# A nanobody against a Nudix hydrolase domain

A proline set in a β-strand, with a rigid ring and no backbone NH to donate, was the most distinctive residue of this site. The target was a Nudix hydrolase domain-containing protein from Katanobacteria, possibly one domain of it, and the binder was a nanobody. All structures and outcomes here came from computation, and none was checked by experiment.

Target sequence: MVRKSPTLAVRAVISRRSYKVLLLQRTNSRTHGPGLWEVPGGMIQSGEPIVVALKREIKEETGLIIYPRSAEPLTFVSPASSEDRLVELIFRCKRVRGEKVKLSPEHQAFRWVKVEAALDLKLTPTARELMEFLLE

Starting nanobody: QVQLVETGGGLVQPGGSLKLSCAASGSLSSFFMMGWYRQAPGKQRELVATMVSGFPPTSEDSVKGRFTISRDNAKNTVYLQMNSLKPEDTAVYYCNALPLFIRGKNYWGQGTQVTVSS

The two are predicted to dock like this:
């Protein structure tokens, strides 16, 4: 064994009117980042196309249905604290189906928040880096 | 500043083929993710094919088996080979590229028109 490829995740910046983005609060029982706010998303499964992973994770975590072919790449982040060599691909999604967010057991709250206001929340390292990127 | 320029569009009959080119002003090794999108009249721009460094290229289901994304690092060019073209493939095709660095911005080309008609 010489090298291990990085772990790849996808996340969606889901925007609505008044330039609000969706953030989810991790449950207090989570091993990593308990109670921290994050952008919806998660790990790509083995052999899974990137846009399929994006749609799946968003539906699982929020009940919302994004149109993943219209999701556009925004940036990527690799948190300095990641021991798993995690690379997170970030997509912007402006259109979504579903009226109400329905959380999975992985999250305890959600907010639609302006990017500036999001910086006042206790964010995961990835979410903080991304909110700062969006304000640049 | 990165510039992307698409070429190779045109008018083609159904069943025909075209190869689109996207010339980059910098080295392709500077990009983490590259892709082709298209926008038909009155529709949203949508993904056609994508290439992420270290992963196999993928194509959207409606063009799977017909369109293939590839790259030539020596020419700093990304390609979209389009076979078995159908009238519904008519659109402006855009190249995009995401730089290989944290917080890099995604870049878009100006687009090239593909028209599939008798």
């Amino acid at each position: 064994m010489v090298r291990k490829s990085p772990t790849l995740a996808v996340r969606a910046v889901i925007s609505r009117r008044s330039y609000k983005v969706l953030l989810l609060q991790r449950t207090n029982s989570r091993t990593h980042g308990p109670g921290l706010w994050e952008v919806p998303g998660g790990m790509i499964q083995s052999g899974e196309p990137i846009v399929v992973a994006l749609k799946r994770e968003i539906k699982e975590e929020t009940g919302l249905i994004i149109y993943p072919r219209s999701a556009e790449p925004l940036t990527f982040v690799s948190p300095a604290s990641s021991e798993d060599r995690l690379v997170e691909l970030i997509f912007r999604c402006k259109r979504v189906r579903g009226e109400k967010v329905k959380l999975s057991p992985e999250h305890q709250a959600f907010r639609w928040v302006k990017v500036e206001a999001a910086l006042d929340l206790k964010l995961t390292p990835t979410a903080r880096e991304l909110m700062e990127f969006l304000l640049e | 500043q990165v510039q992307l320029v698409e070429t190779g569009g045109g008018l083609v009959q159904p069943g025909g083929s075209l190869k689109l080119s996207c010339a980059a002003s910098g080295s392709l090794s500077s990009f983490f993710m590259m892709g082709w999108y298209r926008q038909a009249p009155g529709k949203q721009r949508e993904l056609v094919a994508t290439m992420v460094s270290g992963f196999p290229p993928t194509s959207e289901d409606s063009v799977k088996g017909r369109f293939t994304i590839s790259r030539d690092n020596a020419k700093n060019t990304v390609y979209l080979q389009m076979n078995s073209l159908k009238p519904e493939d008519t659109a402006v095709y855009y190249c995009n590229a995401l730089p290989l660095f944290i917080r890099g911005k995604n870049y878009w080309g100006q687009g090239t028109q593909v028209t599939v008609s008798s």

Residues were numbered sequentially along each chain, without an antibody numbering scheme. The proline, target P73, lay in the strand from E72 to F76, near the hydrophobic L8, I50, L89 and F91. The nanobody met this surface with its three CDR loops, while its framework formed salt bridges with target R69 and E72. Each candidate was compared with the parent sequence, the best design up to that point.

## Candidate 1: F32L and N106H

Together, F32L in CDR1 and N106H in CDR3 gave a predicted loss. Leucine still packed on target F76 and V87 but no longer reached L89. Histidine lay against target P73 and L74 without the asparagine's hydrogen bond to the P73 backbone. Framework bonds to target R69 and E72 also went, so the cost could not be assigned to either mutation.

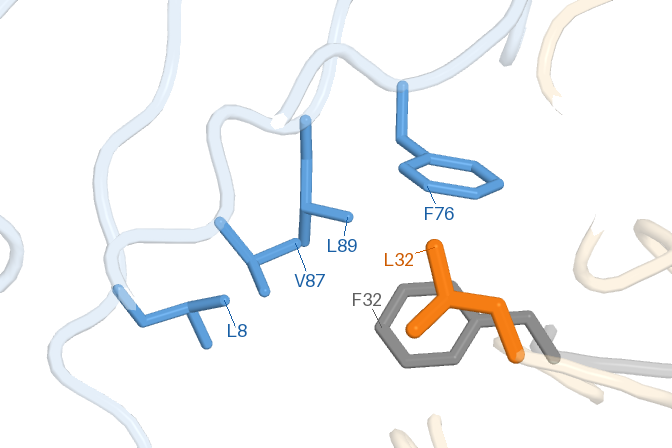
F32L near target L8, F76, V87 and L89, with the old side chain gray, the new one orange and target residues blue. The close-ups each come from a single predicted structure, whose polar contacts are dashed; the text goes by what most predictions agree on, which may be fewer bonds.

## Candidate 2: L98T and R103K

A predicted loss followed the CDR3 mutations L98T and R103K, and the complex could not be modelled reliably. Binder L98 had packed on target T75 and F76, while R103 had formed salt bridges with the helical E132 and nearby E136. Threonine offered less hydrophobic surface, and lysine kept the charge without arginine's broad hydrogen-bonding group. Either could have mattered.

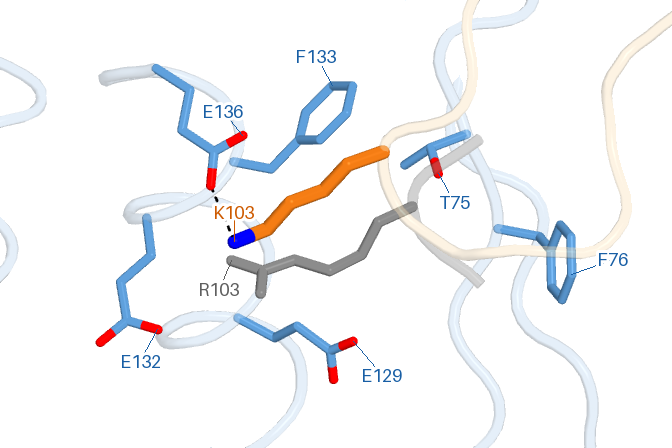
R103K with target T75, F76, E129, E132, F133 and E136.

## Candidate 3: F55L and P99K

Combining F55L in CDR2 with P99K in CDR3 produced a large predicted loss and left the binder's placement uncertain. F55 had rested on target L8, whereas P99 had only grazed target F76. Removing an aromatic surface and freeing a proline-constrained backbone were both plausible causes.

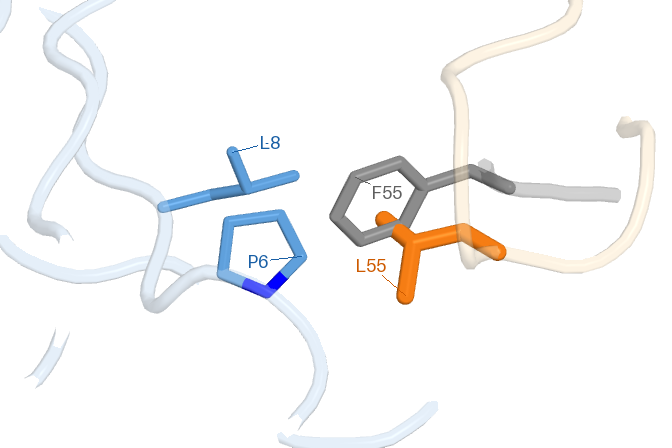
F55L beside target P6 and L8.

## Candidate 4: R103Y and N106D

The CDR3 pair R103Y and N106D brought a large predicted loss, with no dependable binding geometry. Tyrosine could not replace the arginine's salt bridges to target E132 and E136. Aspartate lacked the amide NH₂ with which asparagine had probably bonded to the backbone of target P73. Both mutations also made the loop more negative beside an acidic patch.

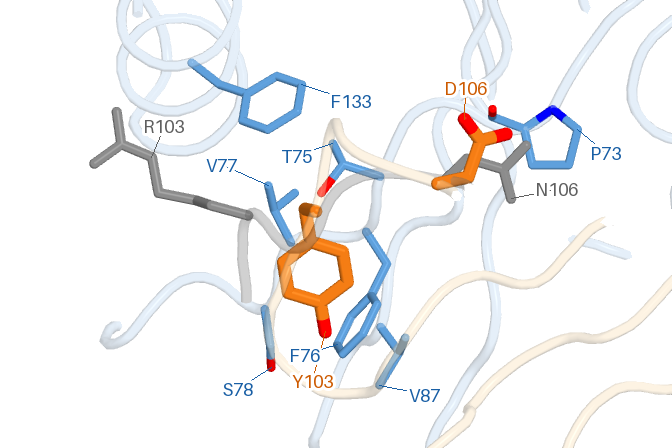
R103Y and N106D laid onto the parent's pose, near target P73, T75, F76 and F133.

## Candidate 5: G104L

On its own, G104L in CDR3 caused a large predicted loss. The glycine's backbone had hydrogen-bonded to target T75, and no convincing complex emerged with leucine. The close approach to the strand probably left little room for a side chain, or required backbone angles that suited glycine.

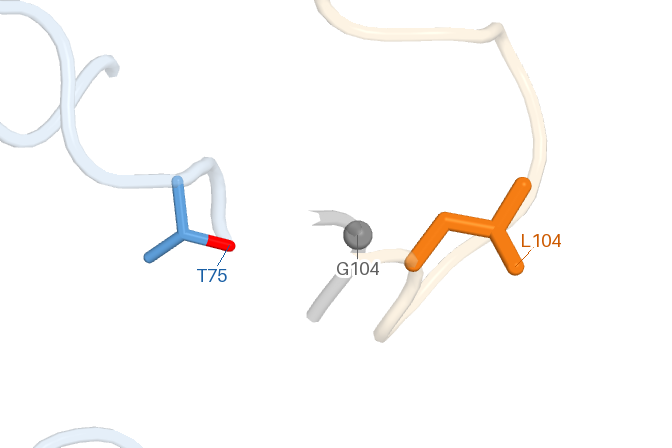
G104L next to target T75.

## Candidate 6: P99V and R103K

Pairing P99V with R103K in CDR3 led to a predicted loss, and the binding mode was unresolved. Valine replaced a proline that had hardly met target F76, while lysine again replaced the arginine that reached target E129, E132 and E136. Conserving the charge was not enough in this combination, although the valine may have been responsible.

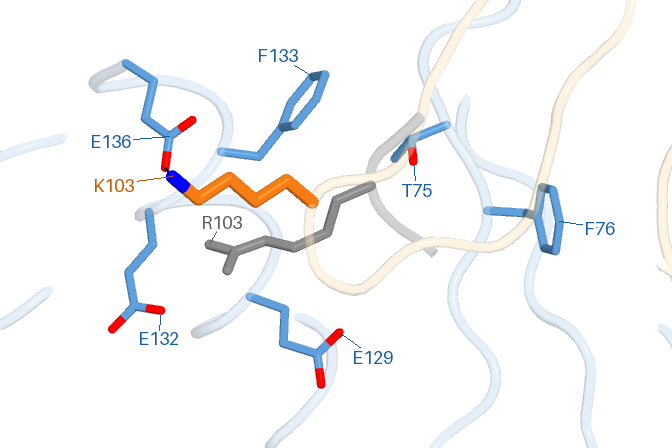
R103K facing target E129, E132, F133 and E136.

## Candidate 7: P99T and R103H

The result of P99T with R103H was a predicted loss, again without a trustworthy pose. Histidine, shorter than arginine and mostly neutral, seemed a poor partner for target E132 and E136. Threonine removed a backbone restraint from the same loop, so the effects could not be separated.

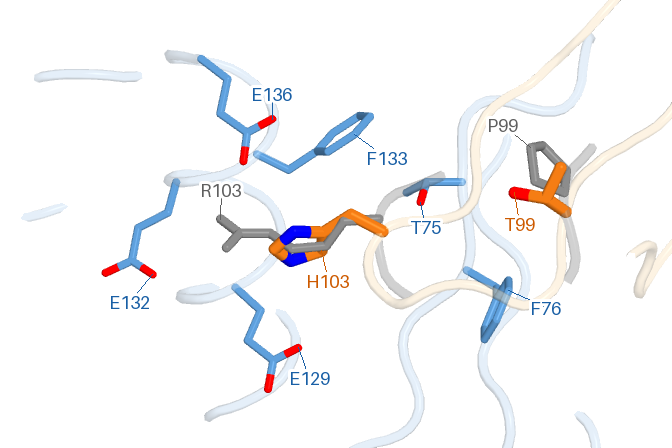
R103H and P99T with target T75, F76, E129, E132, F133 and E136.

## Candidate 8: F55Y

The CDR2 mutation F55Y delivered a large predicted gain. Tyrosine retained the packing on target L8, extended it to S5 and P6, and hydrogen-bonded to the P6 backbone. The added hydroxyl apparently suited a spot where exposed backbone bordered a hydrophobic side chain. Elsewhere, binder L47 gained contact with target V51, and binder R103 stopped packing on target F133. This candidate became the parent sequence.

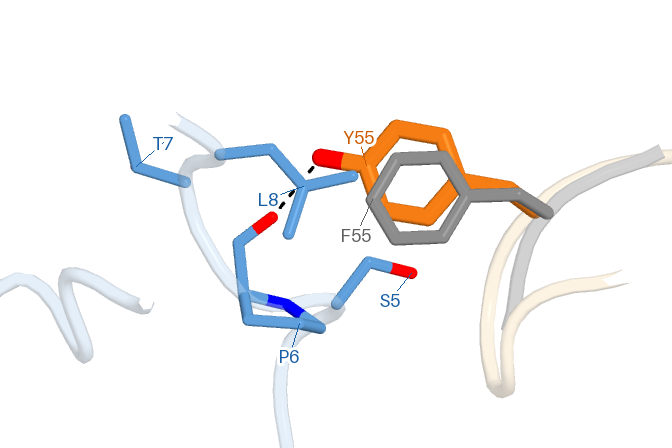
F55Y against target S5, P6, T7 and L8.

## Candidate 9: P99T

Made alone in the new parent sequence, P99T gave a large predicted loss. Threonine, like proline, only brushed target F76, so direct contact did not explain the result. However, binder M33 lost its packing on target P73, binder I102 left F76, and binder Y37 lost its hydrogen bond to the A71 backbone. The proline probably held CDR3 in a shape that supported the wider interface.

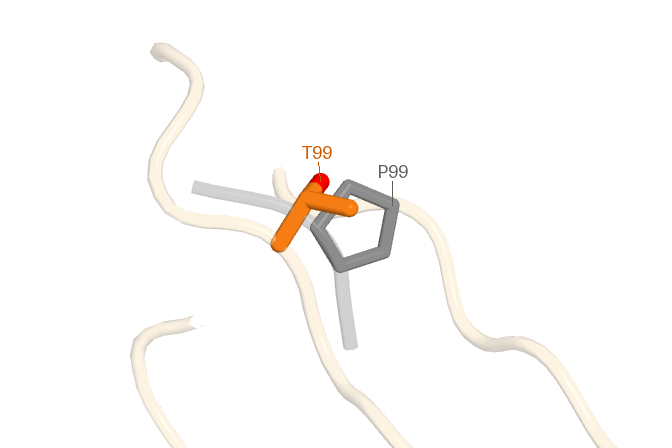
P99T, with no target residue close enough to be drawn.

## Candidate 10: G54H and L98V

A large predicted loss came from G54H in CDR2 with L98V in CDR3, and the binder could not be placed with confidence. The G54 backbone had hydrogen-bonded to target S5, an approach that histidine may have crowded. Valine, shorter than leucine, may have fallen short of target T75 and F76.

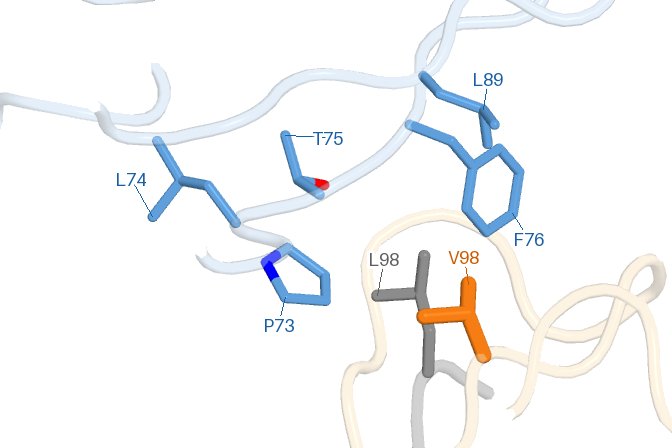
L98V near target P73, L74, T75, F76 and L89.

## Candidate 11: M33W and N106A

M33W in CDR1 and N106A in CDR3 yielded a predicted gain. Tryptophan kept methionine's contacts with target P73 and F91 and exchanged L89 for I50, spreading a broad ring across the hydrophobic patch. Alanine gave up the hydrogen bond to P73 but still packed there, and its backbone bonded to that of target L74. A small side chain may have let the backbones approach more closely. Neither mutation was tried alone, and both passed into the parent sequence.

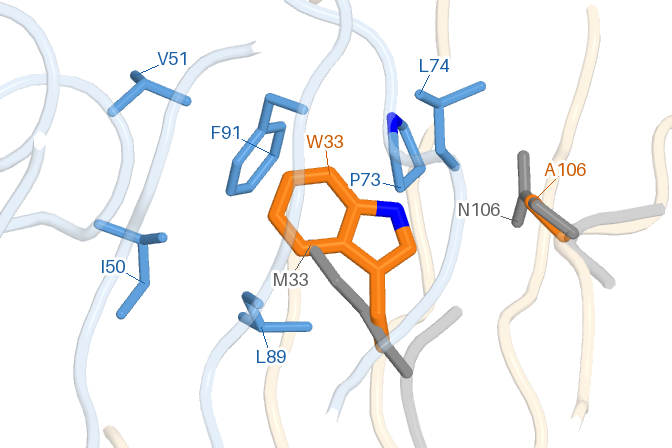
M33W and N106A among target I50, V51, P73, L74, L89 and F91.

## Candidate 12: F32Y and W33R

The neighbouring CDR1 mutations F32Y and W33R resulted in a large predicted loss, with no credible docked structure. F32 had packed on target P6, L8, V87 and L89, and W33 on I50, P73 and F91. Introducing a hydroxyl and a positive charge among these nonpolar residues probably carried a desolvation cost.

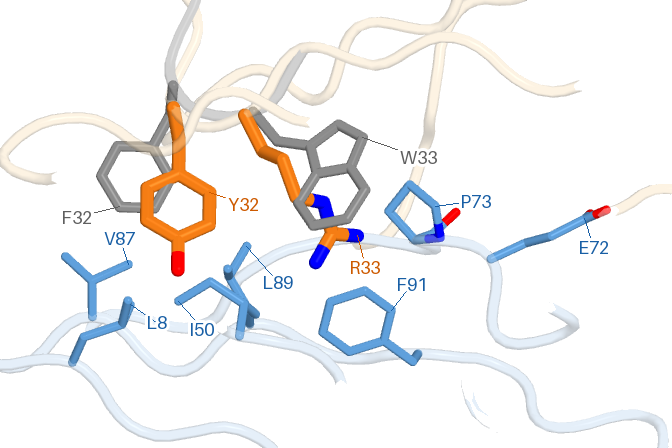
F32Y and W33R laid onto the parent's pose, near target L8, I50, P73, V87, L89 and F91.

## Candidate 13: L100F

With L100F in CDR3, the prediction was essentially unchanged. Both side chains packed on target F76, and the larger ring found no new partner. The parent sequence kept its leucine.

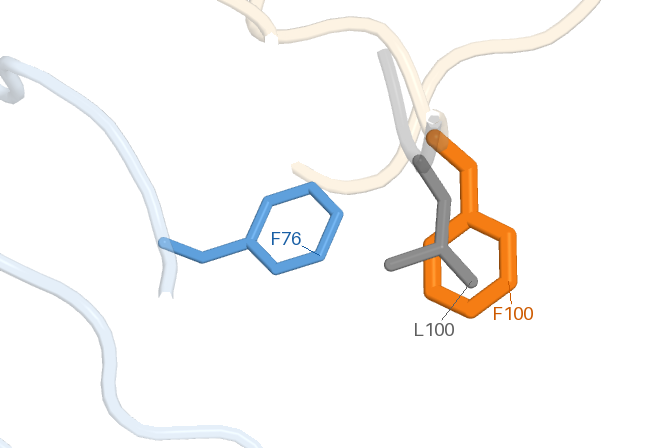
L100F beside target F76.

## Candidate 14: N96T

N96T, at the base of CDR3, registered a predicted loss. Threonine packed on target P73 as asparagine had, and binder W108 now touched it too, but binder Y55 lost contact with target I44. These small shifts offered no clear explanation.

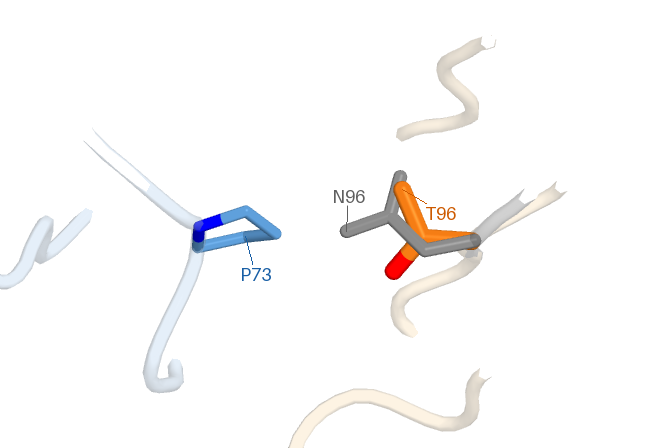
N96T next to target P73.

## Candidate 15: F32L and T58P

A predicted gain accompanied F32L in CDR1 and T58P in CDR2. Leucine kept target L89 and picked up F76, leaving P6, L8 and V87. Proline added target V51 to the threonine's contact with P49, a nonpolar surface that plausibly suited its ring. Binder W33 also reached V51, and Y55 moved its hydrogen bond from the backbone of target P6 to that of L8.

F32L had been part of a predicted loss in candidate 1, so its value may have depended on context, or T58P may have supplied the gain. Both mutations entered the parent sequence.

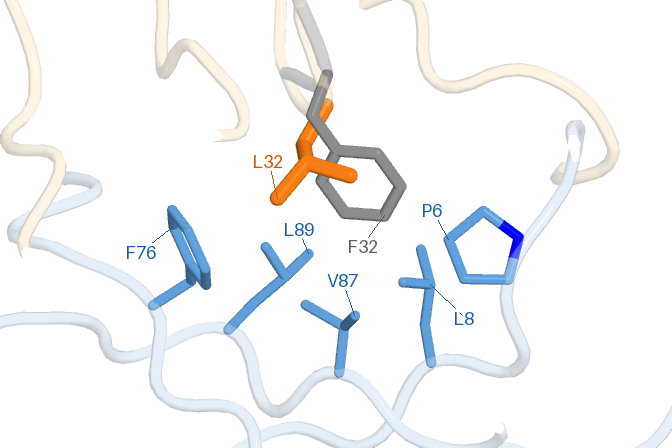
F32L with target P6, L8, F76, V87 and L89.

## Candidate 16: Y55S

Y55S in CDR2 incurred a large predicted loss. Tyrosine had packed on target L8, I44 and I50 and bonded to the L8 backbone, whereas serine made no lasting contact. The adjacent binder P56 also lost target G47, E48 and P49. A hydroxyl seemed useful here only with a ring to position it and fill the space.

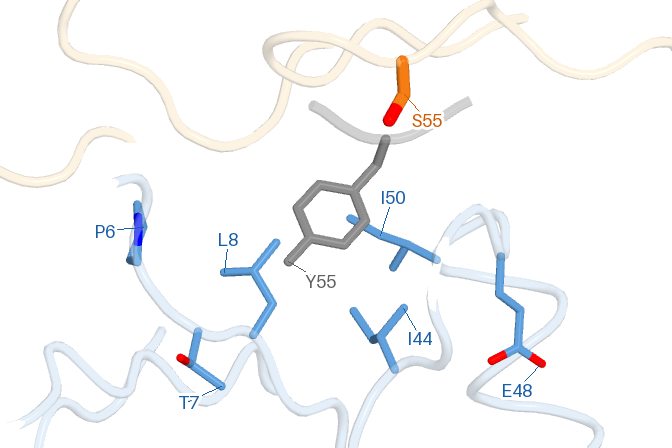
Y55S near target P6, T7, L8, I44, E48 and I50.

## The resulting design

Candidate 15 was the best overall, carrying F32L, M33W, F55Y, T58P and N106A. It showed a large predicted gain over the starting nanobody, and its interface was modelled with confidence.

Final sequence: QVQLVETGGGLVQPGGSLKLSCAASGSLSSFLWMGWYRQAPGKQRELVATMVSGYPPPSEDSVKGRFTISRDNAKNTVYLQMNSLKPEDTAVYYCNALPLFIRGKAYWGQGTQVTVSS

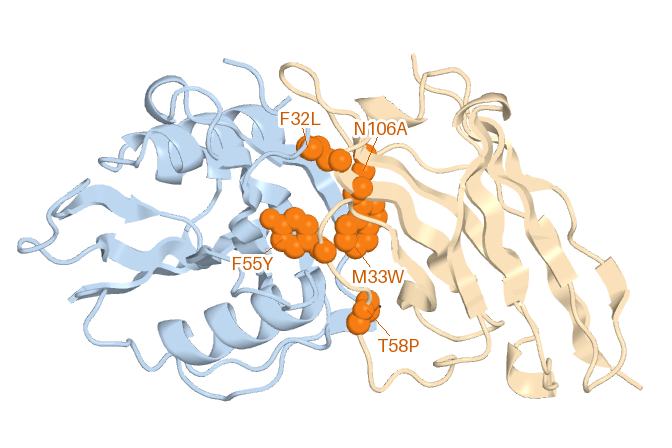
The final complex, with the target pale blue, the binder pale orange and side chains differing from the start as orange spheres.

## What the predictions favored

The clearest preference was for tyrosine at binder position 55, covering target L8, I44 and I50 while bonding to nearby backbone. Nonpolar side chains were favored around it, though only in paired mutations: W33 over target I50, P73 and F91, L32 against F76 and L89, and P58 on P49 and V51.

Along the target's P73 strand, the predictions favored a CDR3 with G104 and a small residue at 106 making backbone hydrogen bonds, P99 probably setting the shape, and N96 retained. Position 100 accepted leucine or phenylalanine. L98 on target F76 and R103 near target E136 appeared worth keeping, although neither was mutated alone. Framework salt bridges to target R69 and E72 were present in both the starting and final designs.

The mutations to avoid were those that removed the ring at binder position 55, added bulk at 104 or replaced the proline at 99. Paired mutations also argued against bulk at 54 and against polar or charged groups at 32 and 33.